# Reshaping a minibinder for a Cyclobacterium oxidoreductase

The starting design is an 83-residue minibinder that lies against its target, a molybdopterin-dependent oxidoreductase from Cyclobacterium, mainly through three strands.

Target sequence, possibly one domain of the protein: MVDDLMQMGPEELRIKDKDGNRLTFKGVNLSKVLEKAGAPTSARIRGENLAKYILIHAKDGYQAVFSLTEVDSSFTDAMVLLVFQEDGKPLPPGIGPFRLVVPHEKKQARWVREVIEIEIKSANE

Starting binder sequence: MPPPRSIRVKIIRLKDGTLLILLVLQGDGTIRIRLFEVRAARSAGENADEIMEVIREFFRENQYDLDEEDEEYLERIEERLRQ

All structures and binding outcomes here are computed, and none comes from an experiment.

The binder's third strand pairs with a target strand: binder I31, I33 and L35 make backbone hydrogen bonds to target I120, I118 and I116, respectively. Their side chains meet a nonpolar surface that includes target A37, F98 and I118. Binder R32 and R34 form salt bridges with target E117, and R32 also bridges to target E119. On the first strand, binder K10, I12 and L14 cover target M6, M8 and F84.

Each trial is compared with the incumbent, the best design so far. Substitutions always refer to the binder and carry forward only when a variant becomes the incumbent.

## Trial 1

What does K10R do on the first strand?

Prediction: It is harmless, and the starting design remains the incumbent. Lysine rests against target M6, whereas arginine hydrogen-bonds to the backbone of target K36. The charge is preserved, and the exchange appears even.

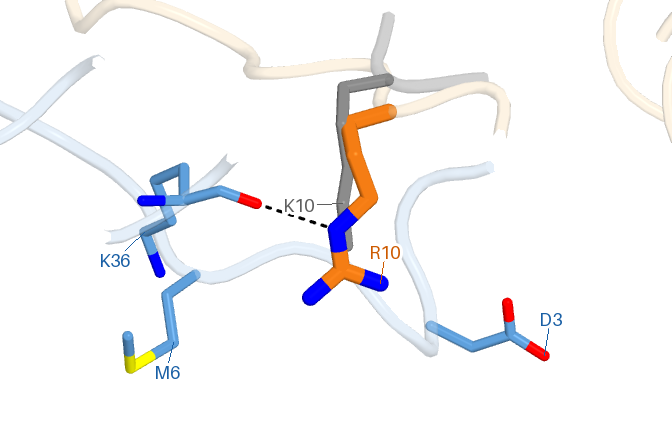
K10R with target D3, M6 and K36, showing the old side chain in gray, the new in orange and target residues in blue. Only one of the repeated predictions is pictured each time, with dashes for its possible hydrogen bonds; only those that persist from model to model count as bonds in the text.

## Trial 2

What if K10R comes with T30V on the third strand?

Prediction: The pair ranks better and becomes the incumbent. R10 again reaches the backbone of target K36 and now forms a salt bridge with target D3. V30 settles against target K121, which threonine only grazes, and binder L35 gains target L82. Since K10R alone changes little, valine probably supplies the benefit, alone or with arginine. It suits strands and can lie along lysine's nonpolar stem.

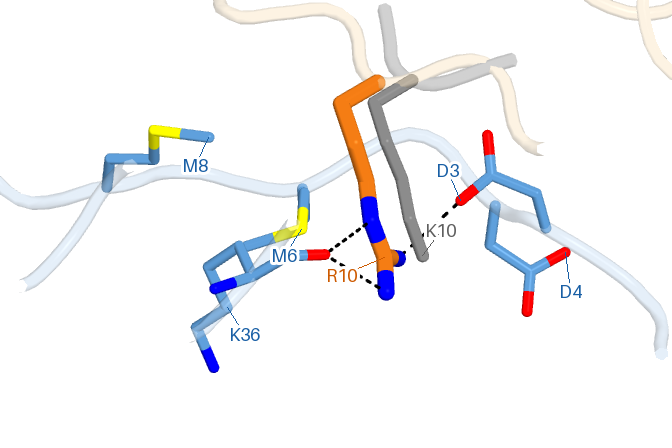
K10R with target D3, D4, M6, M8 and K36.

## Trial 3

How do S6R on the first strand and Y73E on the second helix fare?

Prediction: They are tolerated but not kept. Position 6 has no lasting contact either way, and position 73 still just brushes target M1. The binder shifts, gaining backbone hydrogen bonds from its V9 to target M1 and D3 while losing contacts such as V30's with target K121. Gains and losses may cancel.

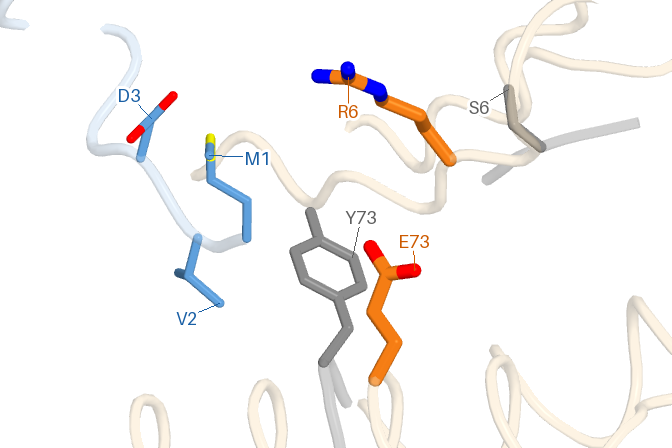
Y73E and S6R with target M1, V2 and D3.

## Trial 4

What follows from L14Q on the first strand and L35I on the third?

Prediction: The variant ranks worse and is dropped. Glutamine keeps leucine's contact with target F84, though it is a more polar partner for that ring. I35 retains target F98, I118 and the backbone bond to I116, but loses target L82 and E117. Either substitution could be responsible.

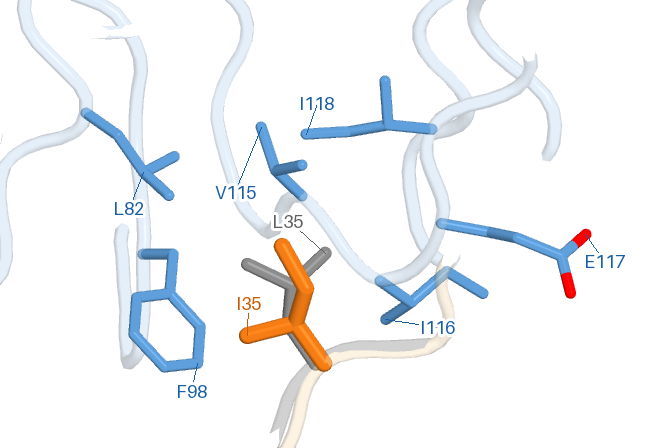
L35I with target L82, F98 and V115 through I118.

## Trial 5

How does the design respond to R34A and R39V on the third strand, plus E69L on the second helix?

Prediction: The set is harmless, leaving the incumbent in place. Alanine gives up the salt bridge to target E117, valine loses a faint contact with target P90, and position 69 stays out of the interface. That salt bridge seems dispensable.

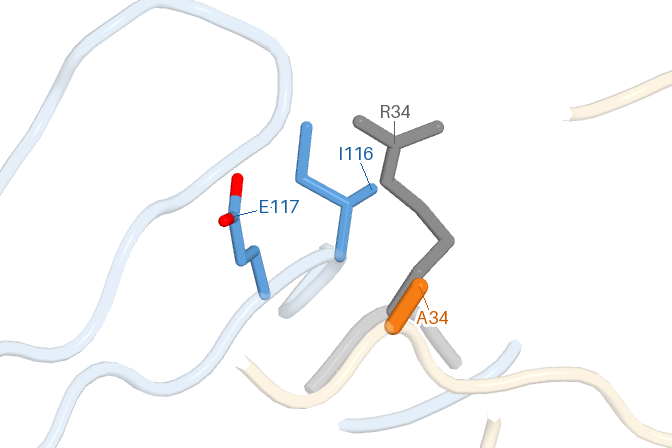
R34A with target I116 and E117.

## Trial 6

Does I12V on the first strand matter?

Prediction: It is tolerated, without displacing the incumbent. The shorter side chain meets target M6 instead of M8, and binder L35 loses target L82. One flexible methionine may serve about as well as the other.

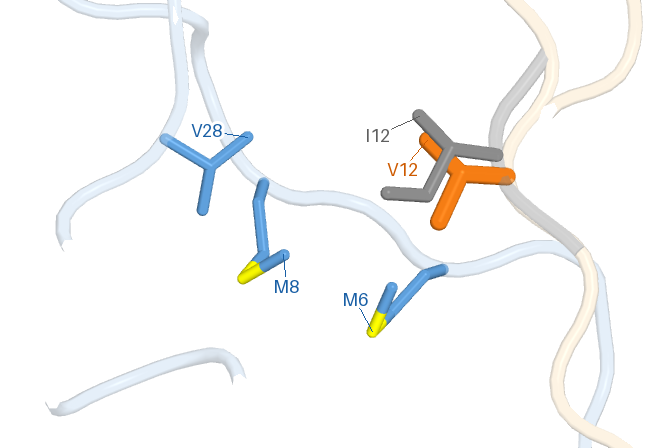
I12V with target M6, M8 and V28.

## Trial 7

What happens with V9I on the first strand, I33E on the third and E69R on the second helix?

Prediction: Together they are severely damaging and are discarded. The variant cannot be placed reliably on the target. In the incumbent, V9 and E69 make little or no contact, while I33 nestles against target A37 and I118. A charge on that nonpolar patch is the likeliest cause, though this trial does not isolate it.

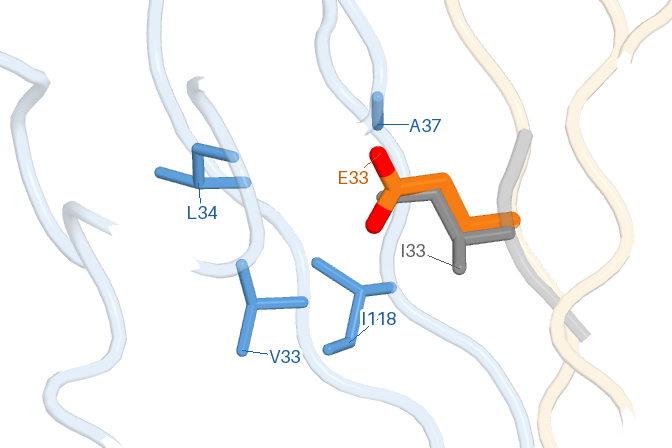
I33E with target V33, L34, A37 and I118.

## Trial 8

What comes of R76V and R80F on the second helix?

Prediction: The ranking is about the same, so neither is kept. Position 76 has no stable contact before or after. R80's salt bridge to target D4 and contact with target L5 give way to phenylalanine against target V2, apparently a fair trade.

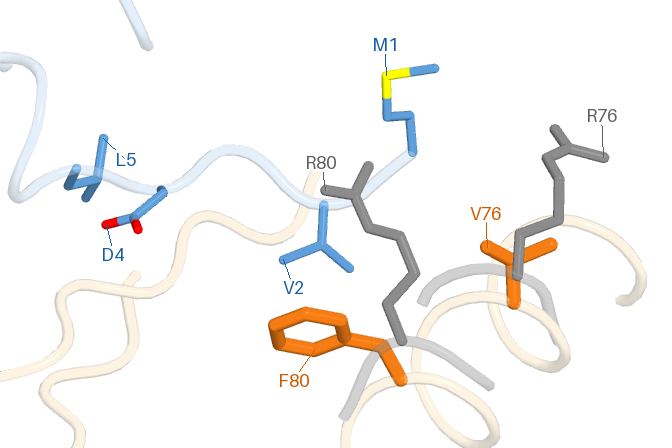
R80F and R76V with target M1, V2, D4 and L5.

## Trial 9

How do I12K and L35F on the strands fare with I77V on the second helix?

Prediction: They are computed to be strongly unfavorable, and the incumbent stays. K12 trades target M8 for D4 and M6, F35 adds target V33 and V115 but loses E117, and binder I11 loses target L5. Position 77 remains uninvolved. Charge among the methionines or crowding by the ring could explain the fall.

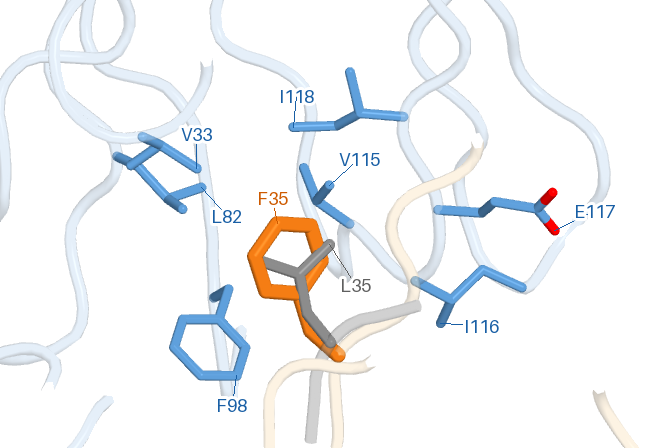
L35F with target V33, L82, F98, V115 and I118.

## Trial 10

What is the effect of R32N on the third strand?

Prediction: It is expected to weaken binding greatly and is rejected. Arginine lies along target E117 and E119, forming a salt bridge with the latter. Asparagine still touches target E119 but loses the rest, and binder I11 loses target L5. Length and positive charge both plausibly matter beside these glutamates.

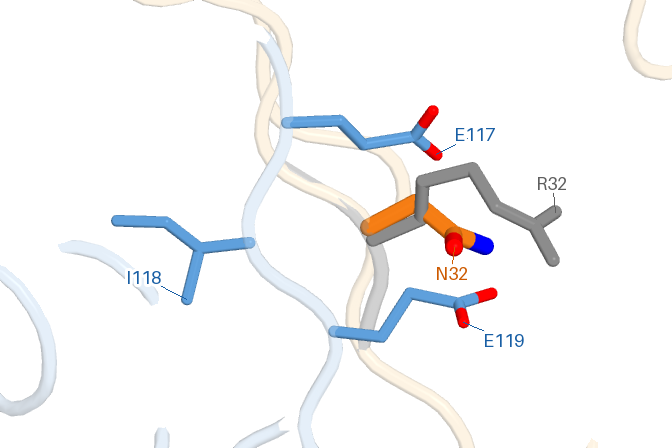
R32N with target E117, I118 and E119.

## Trial 11

What does the same exchange do two residues along, as R34N?

Prediction: It is helpful and joins the incumbent. The salt bridge to target E117 disappears, leaving asparagine skimming target I116 and E117, while binder L22 gains target K36. The local contacts do not explain the gain. Removing arginine may not be enough, since the earlier set containing R34A ranks level.

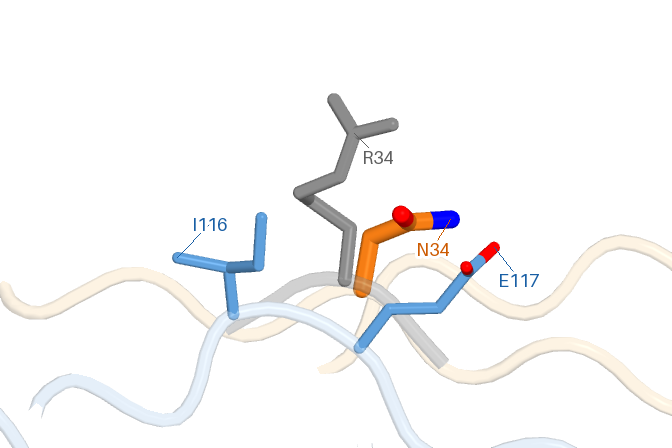
R34N with target I116 and E117.

## Trial 12

What about L35I and E37D on the third strand, with L81D on the second helix?

Prediction: This variant ranks far worse and is set aside. I35 loses target L82 and the backbone bond to target I116. D37 keeps contact with target F98, while D81 loses a slight touch on target V2. Looser strand pairing may contribute, but the blame cannot be assigned to one substitution.

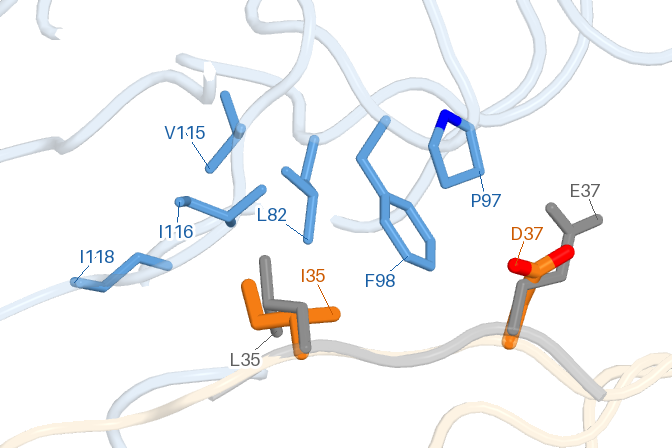
L35I and E37D with target L82, P97, F98, I116 and I118.

## Trial 13

How do R13L on the first strand and I33R on the third perform?

Prediction: They are very harmful and are not retained. No dependable bound arrangement emerges. In the incumbent, R13 leans on target L5, and I33 on target A37 and I118. Alongside trial 7, this suggests that position 33 accepts neither charge, although R13L may contribute.

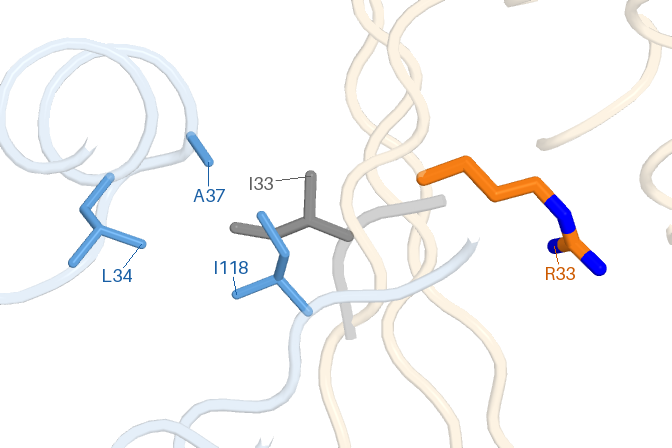
I33R with target L34, A37 and I118, the variant overlaid on the earlier design's pose.

## Trial 14

Does Q83N at the binder's end make a difference?

Prediction: It is harmless, and the incumbent is unchanged. Neither amide holds a contact with the target, so shortening this loop residue presumably leaves the interface alone.

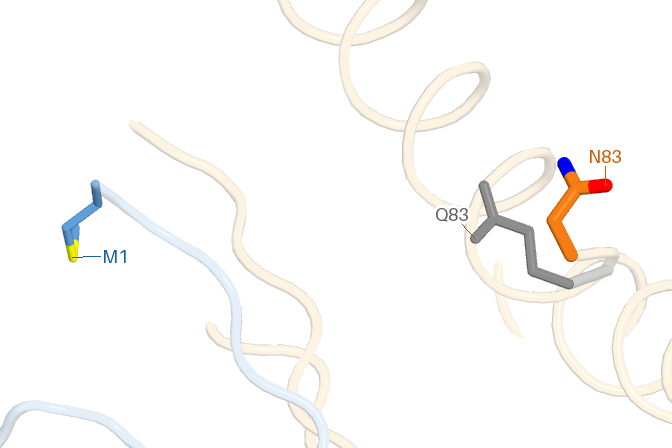
Q83N with target M1.

## Trial 15

What does F36L do on the third strand?

Prediction: It is tolerated but not carried forward. Both side chains only graze target F98, suggesting that the binder's aromatic ring adds little here.

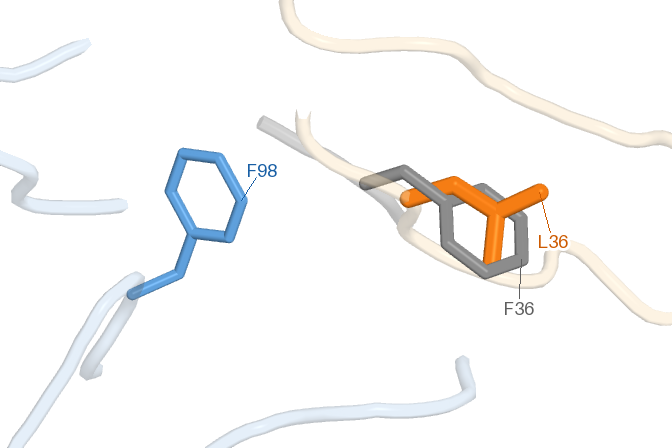
F36L with target F98.

## Trial 16

How does I33E behave by itself?

Prediction: It is highly damaging and is discarded. The model again finds no trustworthy placement, so this substitution alone suffices for a fall like trial 7's. Glutamate would probably have to shed water against target A37 and I118, neither of which can offset its charge.

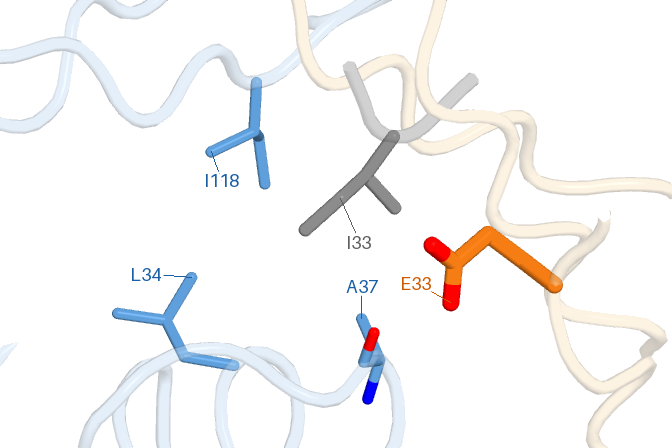
I33E with target L34, A37 and I118, the variant overlaid on the earlier design's pose.

## Trial 17

What results from I12A, L22Y and I33L, one on each strand?

Prediction: The combination is computed to be very unfavorable, and the incumbent stands. A12 exchanges target M8 and K36 for L5, while Y22 leaves target V33 and K36 for M8. L33 preserves isoleucine's contacts and backbone bond. Elsewhere, binder I11 and L35 lose contacts, although R32 gains a salt bridge to target E117. The size changes at 12 and 22 may disturb the fit, but I33L is not cleared.

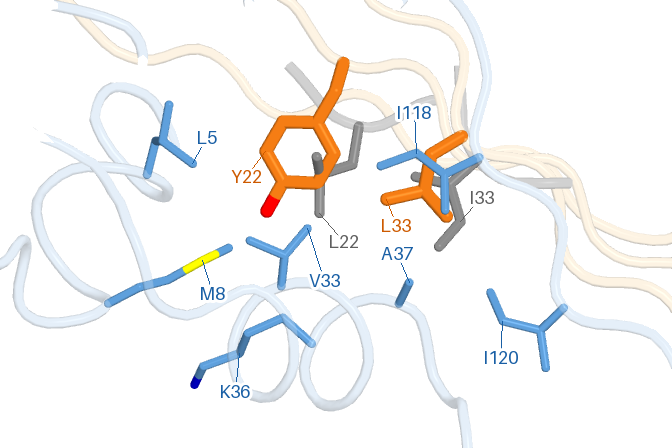
I33L and L22Y with target M8, V33, K36, A37 and I118.

## Trial 18

What happens when R13Q on the first strand accompanies N34H and L35I on the third?

Prediction: The set is advantageous, and all three enter the incumbent. Q13 leaves target L5, makes backbone hydrogen bonds with target M6 and M8, and hydrogen-bonds to target Q7. Binder I11 also pairs with target M6, and binder L14 gains target M8 and P10.

H34 lies against target E117, hydrogen-bonding to it and to the backbone of target I116. I35 keeps only target F98, losing its own backbone bond. The new hydrogen bonds plausibly outweigh those losses, though no substitution can be credited alone.

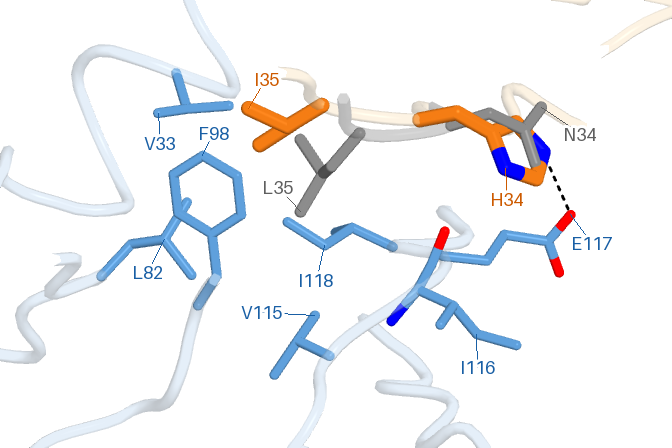
L35I and N34H with target L82, F98, I116, E117 and I118.

## Trial 19

How do V9Y on the first strand and V30W and F36Q on the third fare?

Prediction: They are expected to weaken binding sharply and are dropped. Valine at 30 fits against target E119 and K121, whereas tryptophan merely brushes target I120 and K121. Y9 loses a faint contact with target D3, and Q36 stays marginal. Binder Q13 also loses its hydrogen bond to target Q7. Tryptophan's bulk is a plausible but unproven cause.

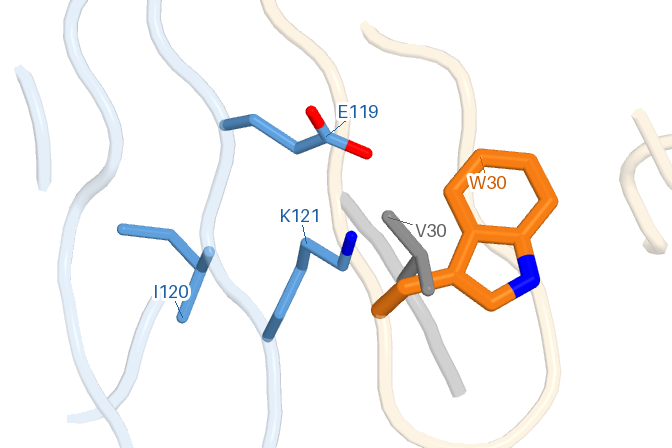
V30W with target E119, I120 and K121.

## The resulting design

The best design is that of trial 18, which ranks far better than the start and has a confidently modelled interface. It carries K10R, R13Q, T30V, R34H (by way of asparagine) and L35I.

Final binder sequence: MPPPRSIRVRIIQLKDGTLLILLVLQGDGVIRIHIFEVRAARSAGENADEIMEVIREFFRENQYDLDEEDEEYLERIEERLRQ

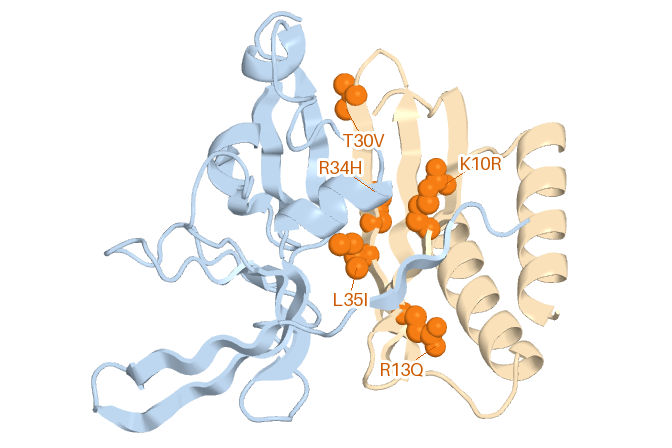
The whole final complex, with the target pale blue, the binder pale orange and side chains that differ from the start as orange spheres.

## What does this target want from a binder?

The predictions favor backbone pairing in two places: the binder's third strand with target I116 through I120, and its first strand with target M6 through M8.

On the third strand, the clearest preferences are nonpolar I33 against target A37 and I118, and long, positive R32 beside target E119. Compact V30 appears useful, and I31 keeps its pairing with target I120, though it is never varied. Binder position 34 needs no salt bridge, with asparagine and histidine both appearing in improved designs. Position 35 meets target F98 with a nonpolar side chain, but isoleucine is not shown to beat leucine.

Elsewhere, the favored design has R10 beside target D3, Q13 hydrogen-bonded to target Q7, and aliphatic residues at binder positions 12, 14 and 22.

Above all, the predictions argue against charge at binder position 33 and a short, neutral replacement for R32. Less certainly, because these come in combinations, they disfavor bulky aromatics at 22, 30 and 35, and lysine or alanine at 12.